User: The target is a RidA family protein from Acidobacteriota: MGSAAAVGVAQAHSEKTWTPKKQIIGLKPGEVRRGALLSGTVRSGNLLFLSGTGGWYPNRRKEPGDAKVQIRSVLDRMKEKLEAAGSSLDNVLQVTICLADMKNNYDPMNEAYKEYFPTNPPARSCFPAGPFRREGSLLQVDAVAYVD
The starting design is a 93-residue minibinder: SDDDDNENESPEELLRRARRTLRDLREVLRRLRRSKGDGDDIDDAADYLENLELARERFAKNHSEEYREIVRRILRRAREFVEAMRELLRRRR

Predicted complex (target, then binder):
């Protein structure tokens, strides 16, 4: 016997109007970024979206280092960016890695990467890529994090 | 110890160092754009400028040890970057 108790469970979730805000981190109130192709960090609500960061910069111009050196460099820099915004590596939700010479660099890169996310690591995609515009660059990383 | 471990540095002294570095970053960014320098260098300069300004503002409002250390770490990297860019721009003639 079918029950009519399902009557009234059909509901449209047309409740509240959602109006997310976009905030460019580092701009003063009312300031507008002009002439740039990207923003370093964008905030919407509790979420931070970090632009891609290259791995060997800023410490090397002539000797960029291997994949281990470069992933440590980018993750140290990512930590600084998150902390400046009031967040942390523990708040990272998603990481995207573009990696040159995936076959040879994946394992060394991951060996160092683990040091930064020892427990409950974020979601991650790692894509083969390259060559990068900056000579010697082996990787670029972006991320999404939350901030309270 | 080293120059980055001055435990006697006042909040005002740290804020002055940060403001000087912000001025240097603005100059580096301007010169890189004018010379049509490496796009990655331009993006990095803008990124350092934005992050240091944000960290400085948070520390200016709250002199916590946590915020002090964040400003100091960013400042150290930003100084390294400024010096690297000045060398790059100097040899470009």
């Amino acid at each position: 016997m079918g029950s009519a108790a399902a009557v009234g469970v059909a509901q449209a979730h047309s409740e509240k109007t959602w109006t997310p805000k976009k905030q460019i981190i580092g701009l003063k109130p009312g300031e507008v970024r002009r002439g740039a192709l990207l923003s370093g960090t964008v905030r919407s609500g509790n979420l931070l979206f970090l632009s891609g960061t290259g791995g060997w910069y800023p410490n090397r111009r002539k000797e960029p280092g291997d994949a281990k050196v470069q992933i440590r460099s980018v993750l140290d820099r990512m930590k600084e960016k998150l902390e400046a915004a009031g967040s942390s590596l523990d708040n990272v939700l998603q990481v995207t890695i573009c990696l040159a010479d995936m076959k040879n660099n994946y394992d060394p890169m991951n060996e160092a990467y683990k040091e930064y996310f020892p427990t409950n690591p974020p979601a991650r995609s790692c894509f083969p890529a390259g060559p990068f515009r900056r000579e010697g660059s082996l990787l670029q990383v972006d991320a999404v994090a939350y901030v309270d | 110890s080293d120059d980055d471990d001055n435990e006697n540095e006042s909040p005002e002294e740290l804020l002055r160092r940060a403001r000087r570095t912000l001025r240097d970053l603005r100059e580096v960014l301007r010169r890189l754009r004018r010379s049509k320098g490496d796009g990655d260098d331009i993006d990095d300069a803008a990124d350092y400028l934005e992050n240091l300004e944000l960290a400085r503002e948070r520390f200016a409002k709250n002199h916590s040890e946590e915020y002090r250390e964040i400003v100091r770490r960013i400042l150290r990297r930003a100084r390294e970057f400024v010096e690297a860019m000045r060398e790059l721009l100097r040899r470009r003639r």
How does it sit on the target?

Model: All structures and binding effects here are computed, and none is measured. On binder helix 3, the acidic D40, D41, D44 and D47 face the target's basic R61, R77, K81, R133 and R134. On binder helix 4, R73 and R77 pair with the target's acidic D76, E80 and E83, with the binder's I70 and I74 packed alongside.

User: Binder D41 hydrogen-bonds to target Y57 and pairs with target R61 and R134. Binder E50 pairs with target R33, binder R73 with target E83, and binder R77 with target D76 and E80. Are D41L, E50D, R73L and R77K likely to strengthen binding?

Model: No, they probably weaken it greatly, so the start remains the incumbent. No reliable bound arrangement emerges. Disturbing so many salt bridges may be the cause, but no single replacement can be blamed.

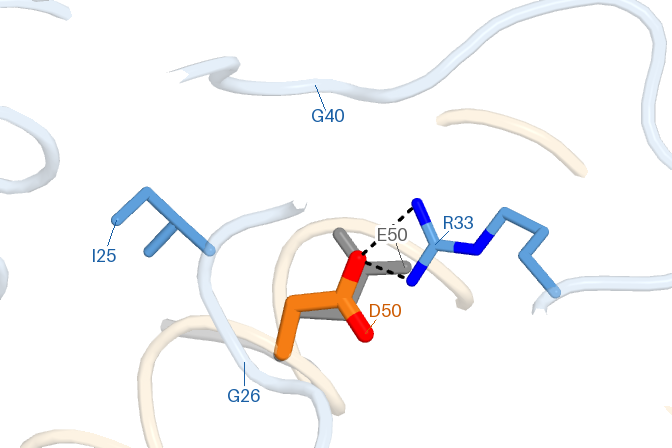
E50D near target G26 and R33, with the old side chain gray, the new one orange and target residues blue. In every panel, a dashed line is a polar contact in that particular model; only those that persist from model to model count as bonds in the text.

User: Binder D40 forms salt bridges with target R133 and R134, and binder D47 with target R77 and K81. Is D40K with D47T a neutral change?

Model: No, it is predicted to be highly detrimental and is dropped. The binder's placement becomes uncertain. Plausibly, lysine repels the arginines while threonine gives up another attraction.

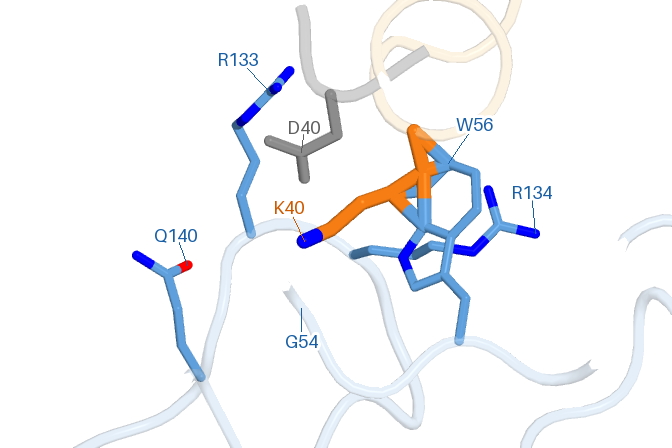
D40K beside target R133 and R134.

User: Binder D41 meets target Y57, R61 and R134, and binder N51 rests on target K81. Predict the consequence of D41W with N51Q.

Model: Probably weaker engagement, so the incumbent stays. Binder W41 lies against target P58 and N59, and binder Q51 still touches target K81. Binder I74 loses target E80, and binder R77 its bridge to target D76. The ring's packing apparently fails to repay the lost contacts.

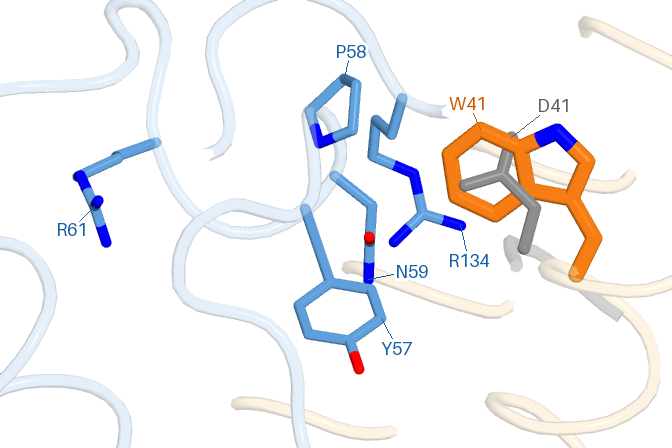
D41W among target Y57, P58, N59, R61 and R134.

User: Binder G39 grazes target R133, and binder R91 has no lasting contact. What happens to binding with G39Y and R91E?

Model: Predicted binding increases, and this design becomes the incumbent. Binder Y39 packs against target L37, and binder D38 gains bridges to target R133 and R134, although binder D44 loses its own. Covering a nonpolar leucine with a ring is a plausible reason, but neither replacement is tested alone.

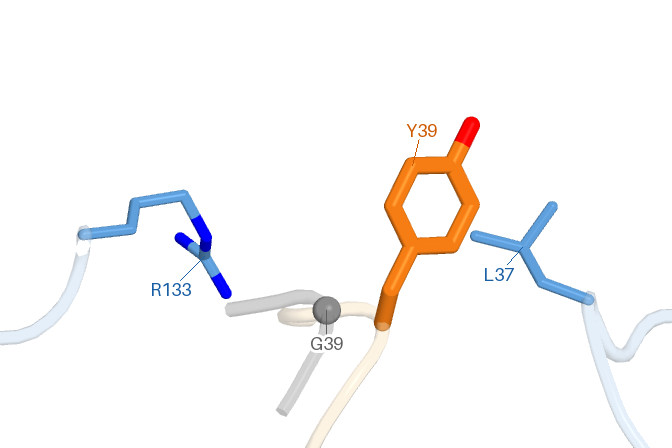
G39Y near target L37 and R133.

User: Binder A46 brushes target R33, binder D47 pairs with target R77 and K81, and binder R73 pairs with target E83 close to target K79. How should the A46R, D47Q, R73F design rank against the incumbent?

Model: Above it in predicted binding, and all three carry forward. Binder R46 lies on target R33 despite their like charges, and binder Q47 touches target G40. Binder F73 spreads over target D76, K79 and E80, while binder Y48 gains a hydrogen bond to target E80. Phenylalanine may relieve repulsion and cover the carbon stems of those charged side chains, though its share is unknown.

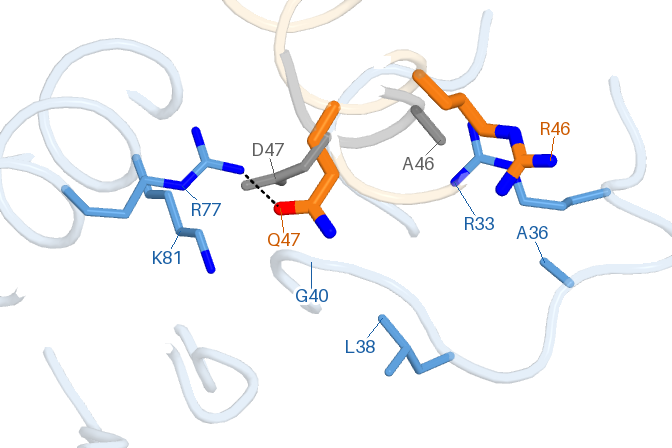
D47Q and A46R with target R33, G40, R77 and K81.

User: Binder D40 now pairs with target R133, and binder D43 skims target A36, L37 and L38. Which binds more tightly, the D40E, D43N design or the incumbent?

Model: Neither; the predictions look equivalent, so the incumbent stays. Binder E40 reaches both target R133 and R134, and binder N43 rests on target L38. Binder D41 loses its bridge to target R61, perhaps offsetting the gains.

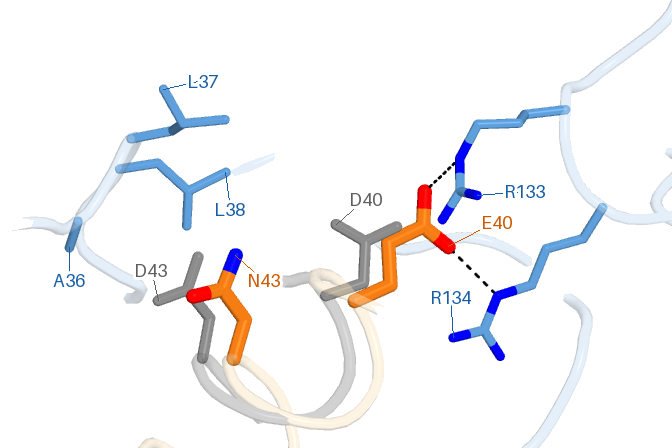
D40E and D43N with target L38, R133 and R134.

User: Binder A84 lightly touches target P58, and binder D40 still pairs with target R133. Is D40E with A84G likely to strengthen binding?

Model: Yes, likely, and both are kept. Binder E40 again bridges target R133 and R134, while binder G84 only grazes target N59 and R61. Binder R77 gains packing against target P58. Glycine may let helix 4 settle differently, but the contacts do not clearly explain why this pair outperforms the previous one.

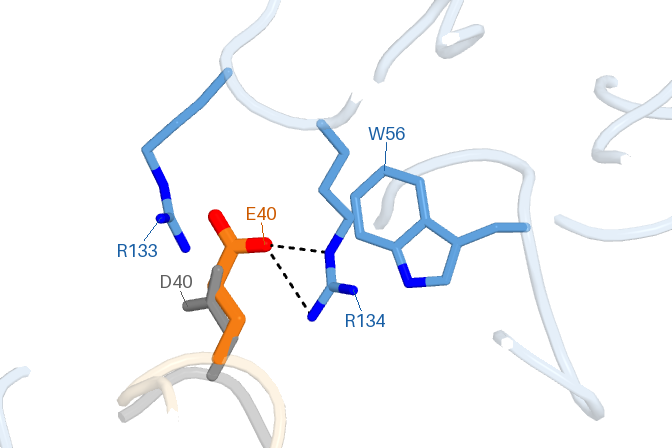
D40E beside target W56, R133 and R134.

User: Binder E40 holds those two arginines. Binder R77 pairs with target D76 and E80, touches target P58 and hydrogen-bonds to the backbone of target S73. Is E40D with R77M neutral?

Model: Yes, it is predicted to be neutral and is not adopted. Binder D40 keeps only target R133, and binder M77 lies across target D76, R77 and E80. Methionine's packing may compensate for the lost salt bridges.

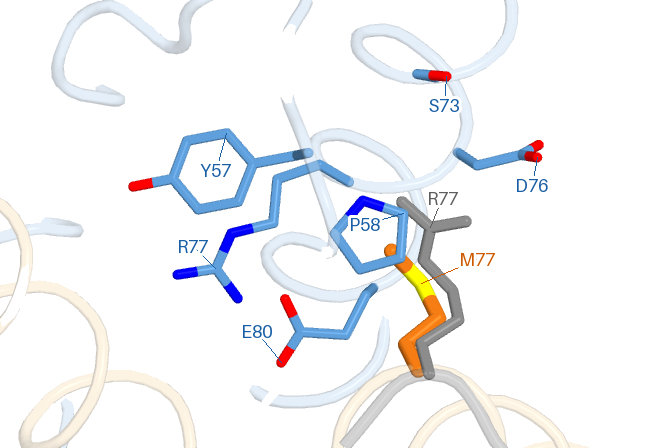
R77M facing target D76, R77 and E80.

User: Binder I70 rests against target E83, and binder I74 against target E80. Predict the consequence of I70H with I74R.

Model: Probably far weaker engagement, so both isoleucines stay. The design has no dependable bound position. Arginine near glutamate sounds attractive, but one or both sites may need compact, nonpolar packing instead.

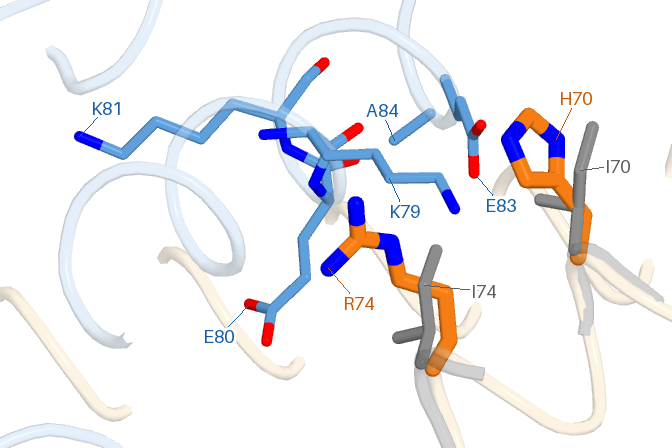
I74R and I70H laid onto the incumbent's pose, near target E80, E83 and A84.

User: Binder D43 touches target L38, binder Y48 target R77 and E80, and binder N51 target A84. Binder R77 still bridges target D76 and E80. What happens with D43E, Y48H, N51H and R77M?

Model: Binding is expected to increase, making this the incumbent. Binder H48 hydrogen-bonds to target R60, R77 and E80. Binder H51 also bonds to target E80 and packs against target K81 and A84. Binder E43 stays on target L38, and binder M77 covers target D76, R77 and E80. Histidine can both donate and accept hydrogen bonds, which may suit this patch of mixed charge, but the gain belongs to the group.

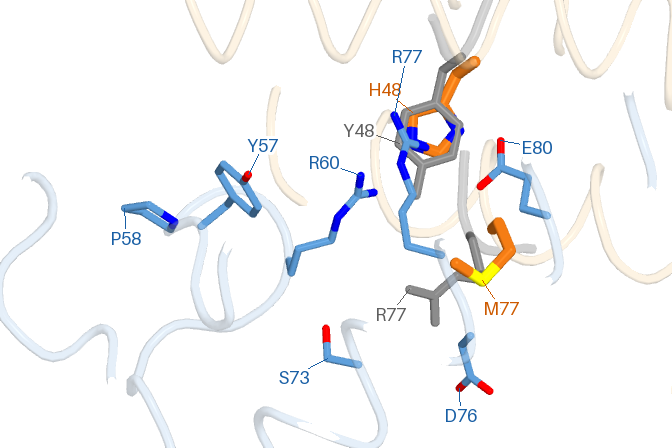
R77M and Y48H with target R60, D76, R77 and E80.

User: Binder N6 makes no persistent contact, and the binder's own E80 just reaches target N59. How should N6D with E80D rank?

Model: Level with the incumbent in predicted binding, so neither is kept. Binder D6 stays unengaged and binder D80 still grazes target N59, suggesting that both sites are peripheral.

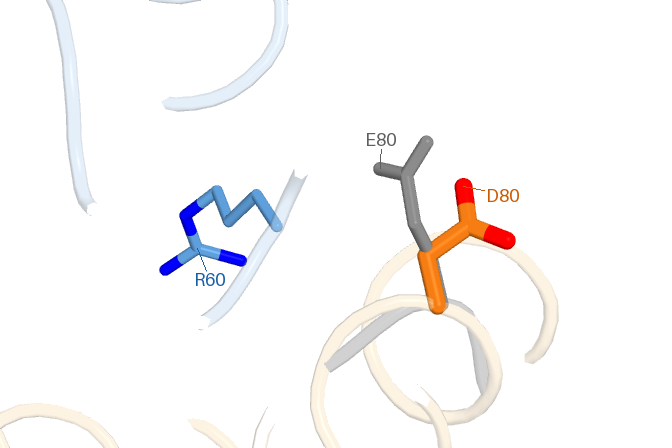
Binder E80D near target R60.

User: Binder E80 still brushes target N59, and binder R92 has no stable partner on the target. Which binds more tightly, the E80D, R92L design or the incumbent?

Model: They are modelled as equivalent, and the incumbent stays. Binder D80 skims target P58 and N59, and binder L92 finds no steady contact, so the interface probably changes little.

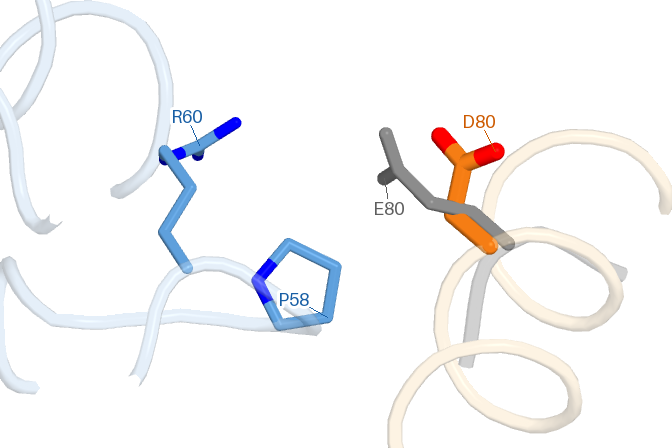
Binder E80D near target P58 and R60.

User: Binder E40 bridges target R133 and R134, and binder H51 contacts target E80, K81 and A84. Is E40F with H51N likely to strengthen binding?

Model: No, it is probably neutral and is set aside. Binder F40 lies against target R133, while binder N51 keeps the hydrogen bond to target E80 and the packing against target A84. An aromatic ring against arginine may substitute for charge pairing.

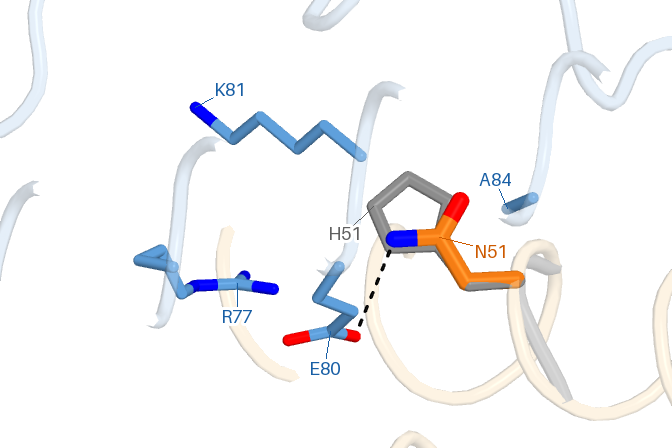
H51N beside target E80, K81 and A84.

User: Binder E43 rests on target L38, and binder H48 bonds to target R60, R77 and E80. Is E43W with H48Y neutral?

Model: No, it is computed to be detrimental and is dropped. Binder W43 touches target R33, L38 and S39, and binder R46 loses its packing against target R33. Binder Y48 hydrogen-bonds only to target R77. The thinner network, tryptophan's bulk or both could be responsible.

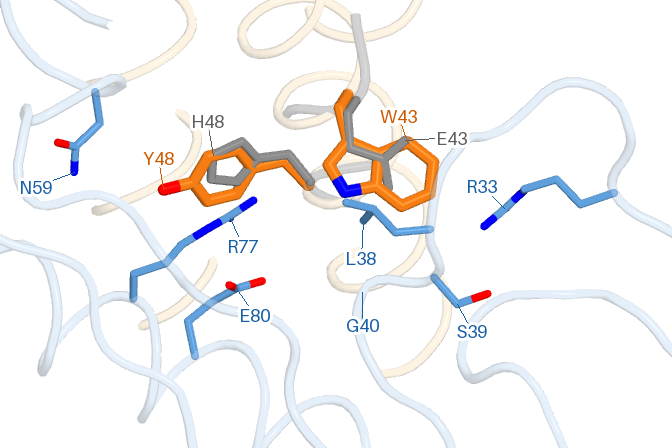
H48Y and E43W with target R33, L38, R77 and E80.

User: Binder S64, in a loop, has no regular contact, and binder M85 touches target N59. What happens with S64N and M85N?

Model: Predicted binding stays put, as does the incumbent. Binder N64 remains unengaged, and binder N85 adds a hydrogen bond to target N59. That bond may be worth little more than the bonds to water it displaces.

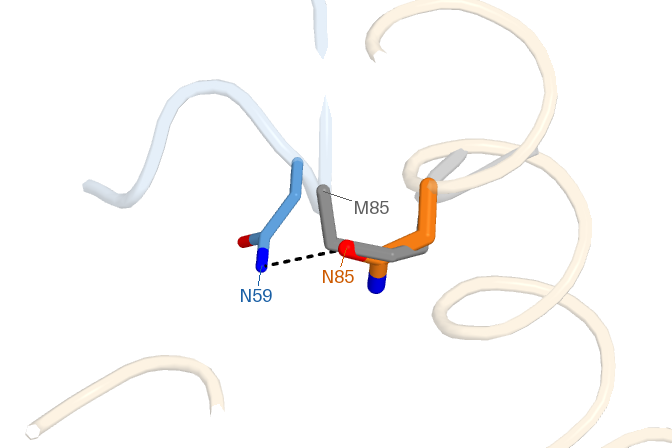
M85N beside target N59.

User: Binder D38, also in a loop, pairs with target R133 and R134, and binder F81 lies on target N59 and R60. How should D38E with F81W rank?

Model: Level in the predictions, so neither carries forward. Binder E38 keeps both bridges, and binder W81 shifts onto target Y57 and P58. Preserving the charge and the aromatic character seems to make it an even trade.

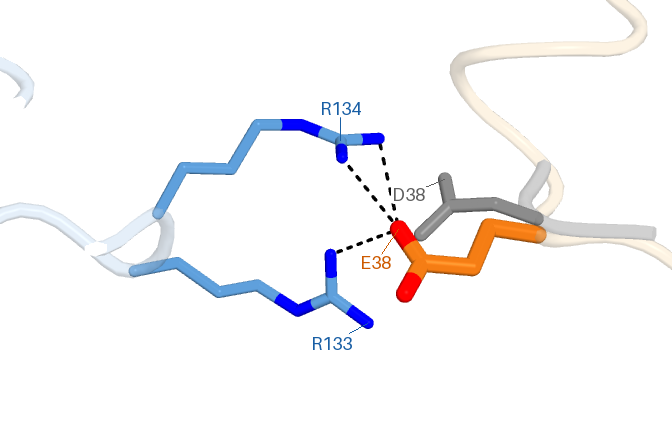
D38E beside target R133 and R134.

User: Which design is best overall?

Model: The incumbent, with G39Y, D40E, D43E, A46R, D47Q, Y48H, N51H, R73F, R77M, A84G and R91E, has a confidently modelled interface and is predicted to bind far better than the start.
Its sequence is: SDDDDNENESPEELLRRARRTLRDLREVLRRLRRSKGDYEDIEDARQHLEHLELARERFAKNHSEEYREIVRFILRMAREFVEGMRELLRERR

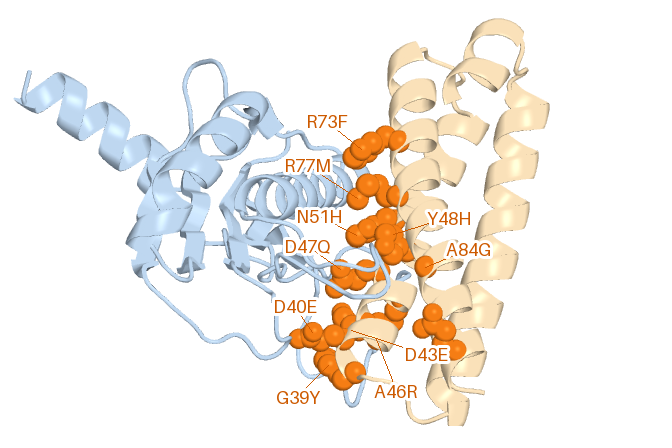
The final complex, with the target pale blue, the binder pale orange and side chains that differ from the start as orange spheres.

User: What does this target want from a binder?

Model: The predictions favor acids at binder positions 38, 40, 41 and 44, facing target R133, R134, R60 and R77, although position 40 also tolerates phenylalanine. They favor binder Y39 against target L37, binder H48 linking target R60, R77 and E80, and a hydrogen-bond donor at binder position 51 for target E80. On binder helix 4, they favor nonpolar I70, F73, I74 and M77 over the target helix from D76 to A84, despite its many charges.

Because the replacements come in groups, these preferences are inferences. With that caution, the predictions argue against lysine at binder position 40, hydrophobic residues at 41, tryptophan at 43 together with tyrosine at 48, and polar or charged replacements for the isoleucines at 70 and 74.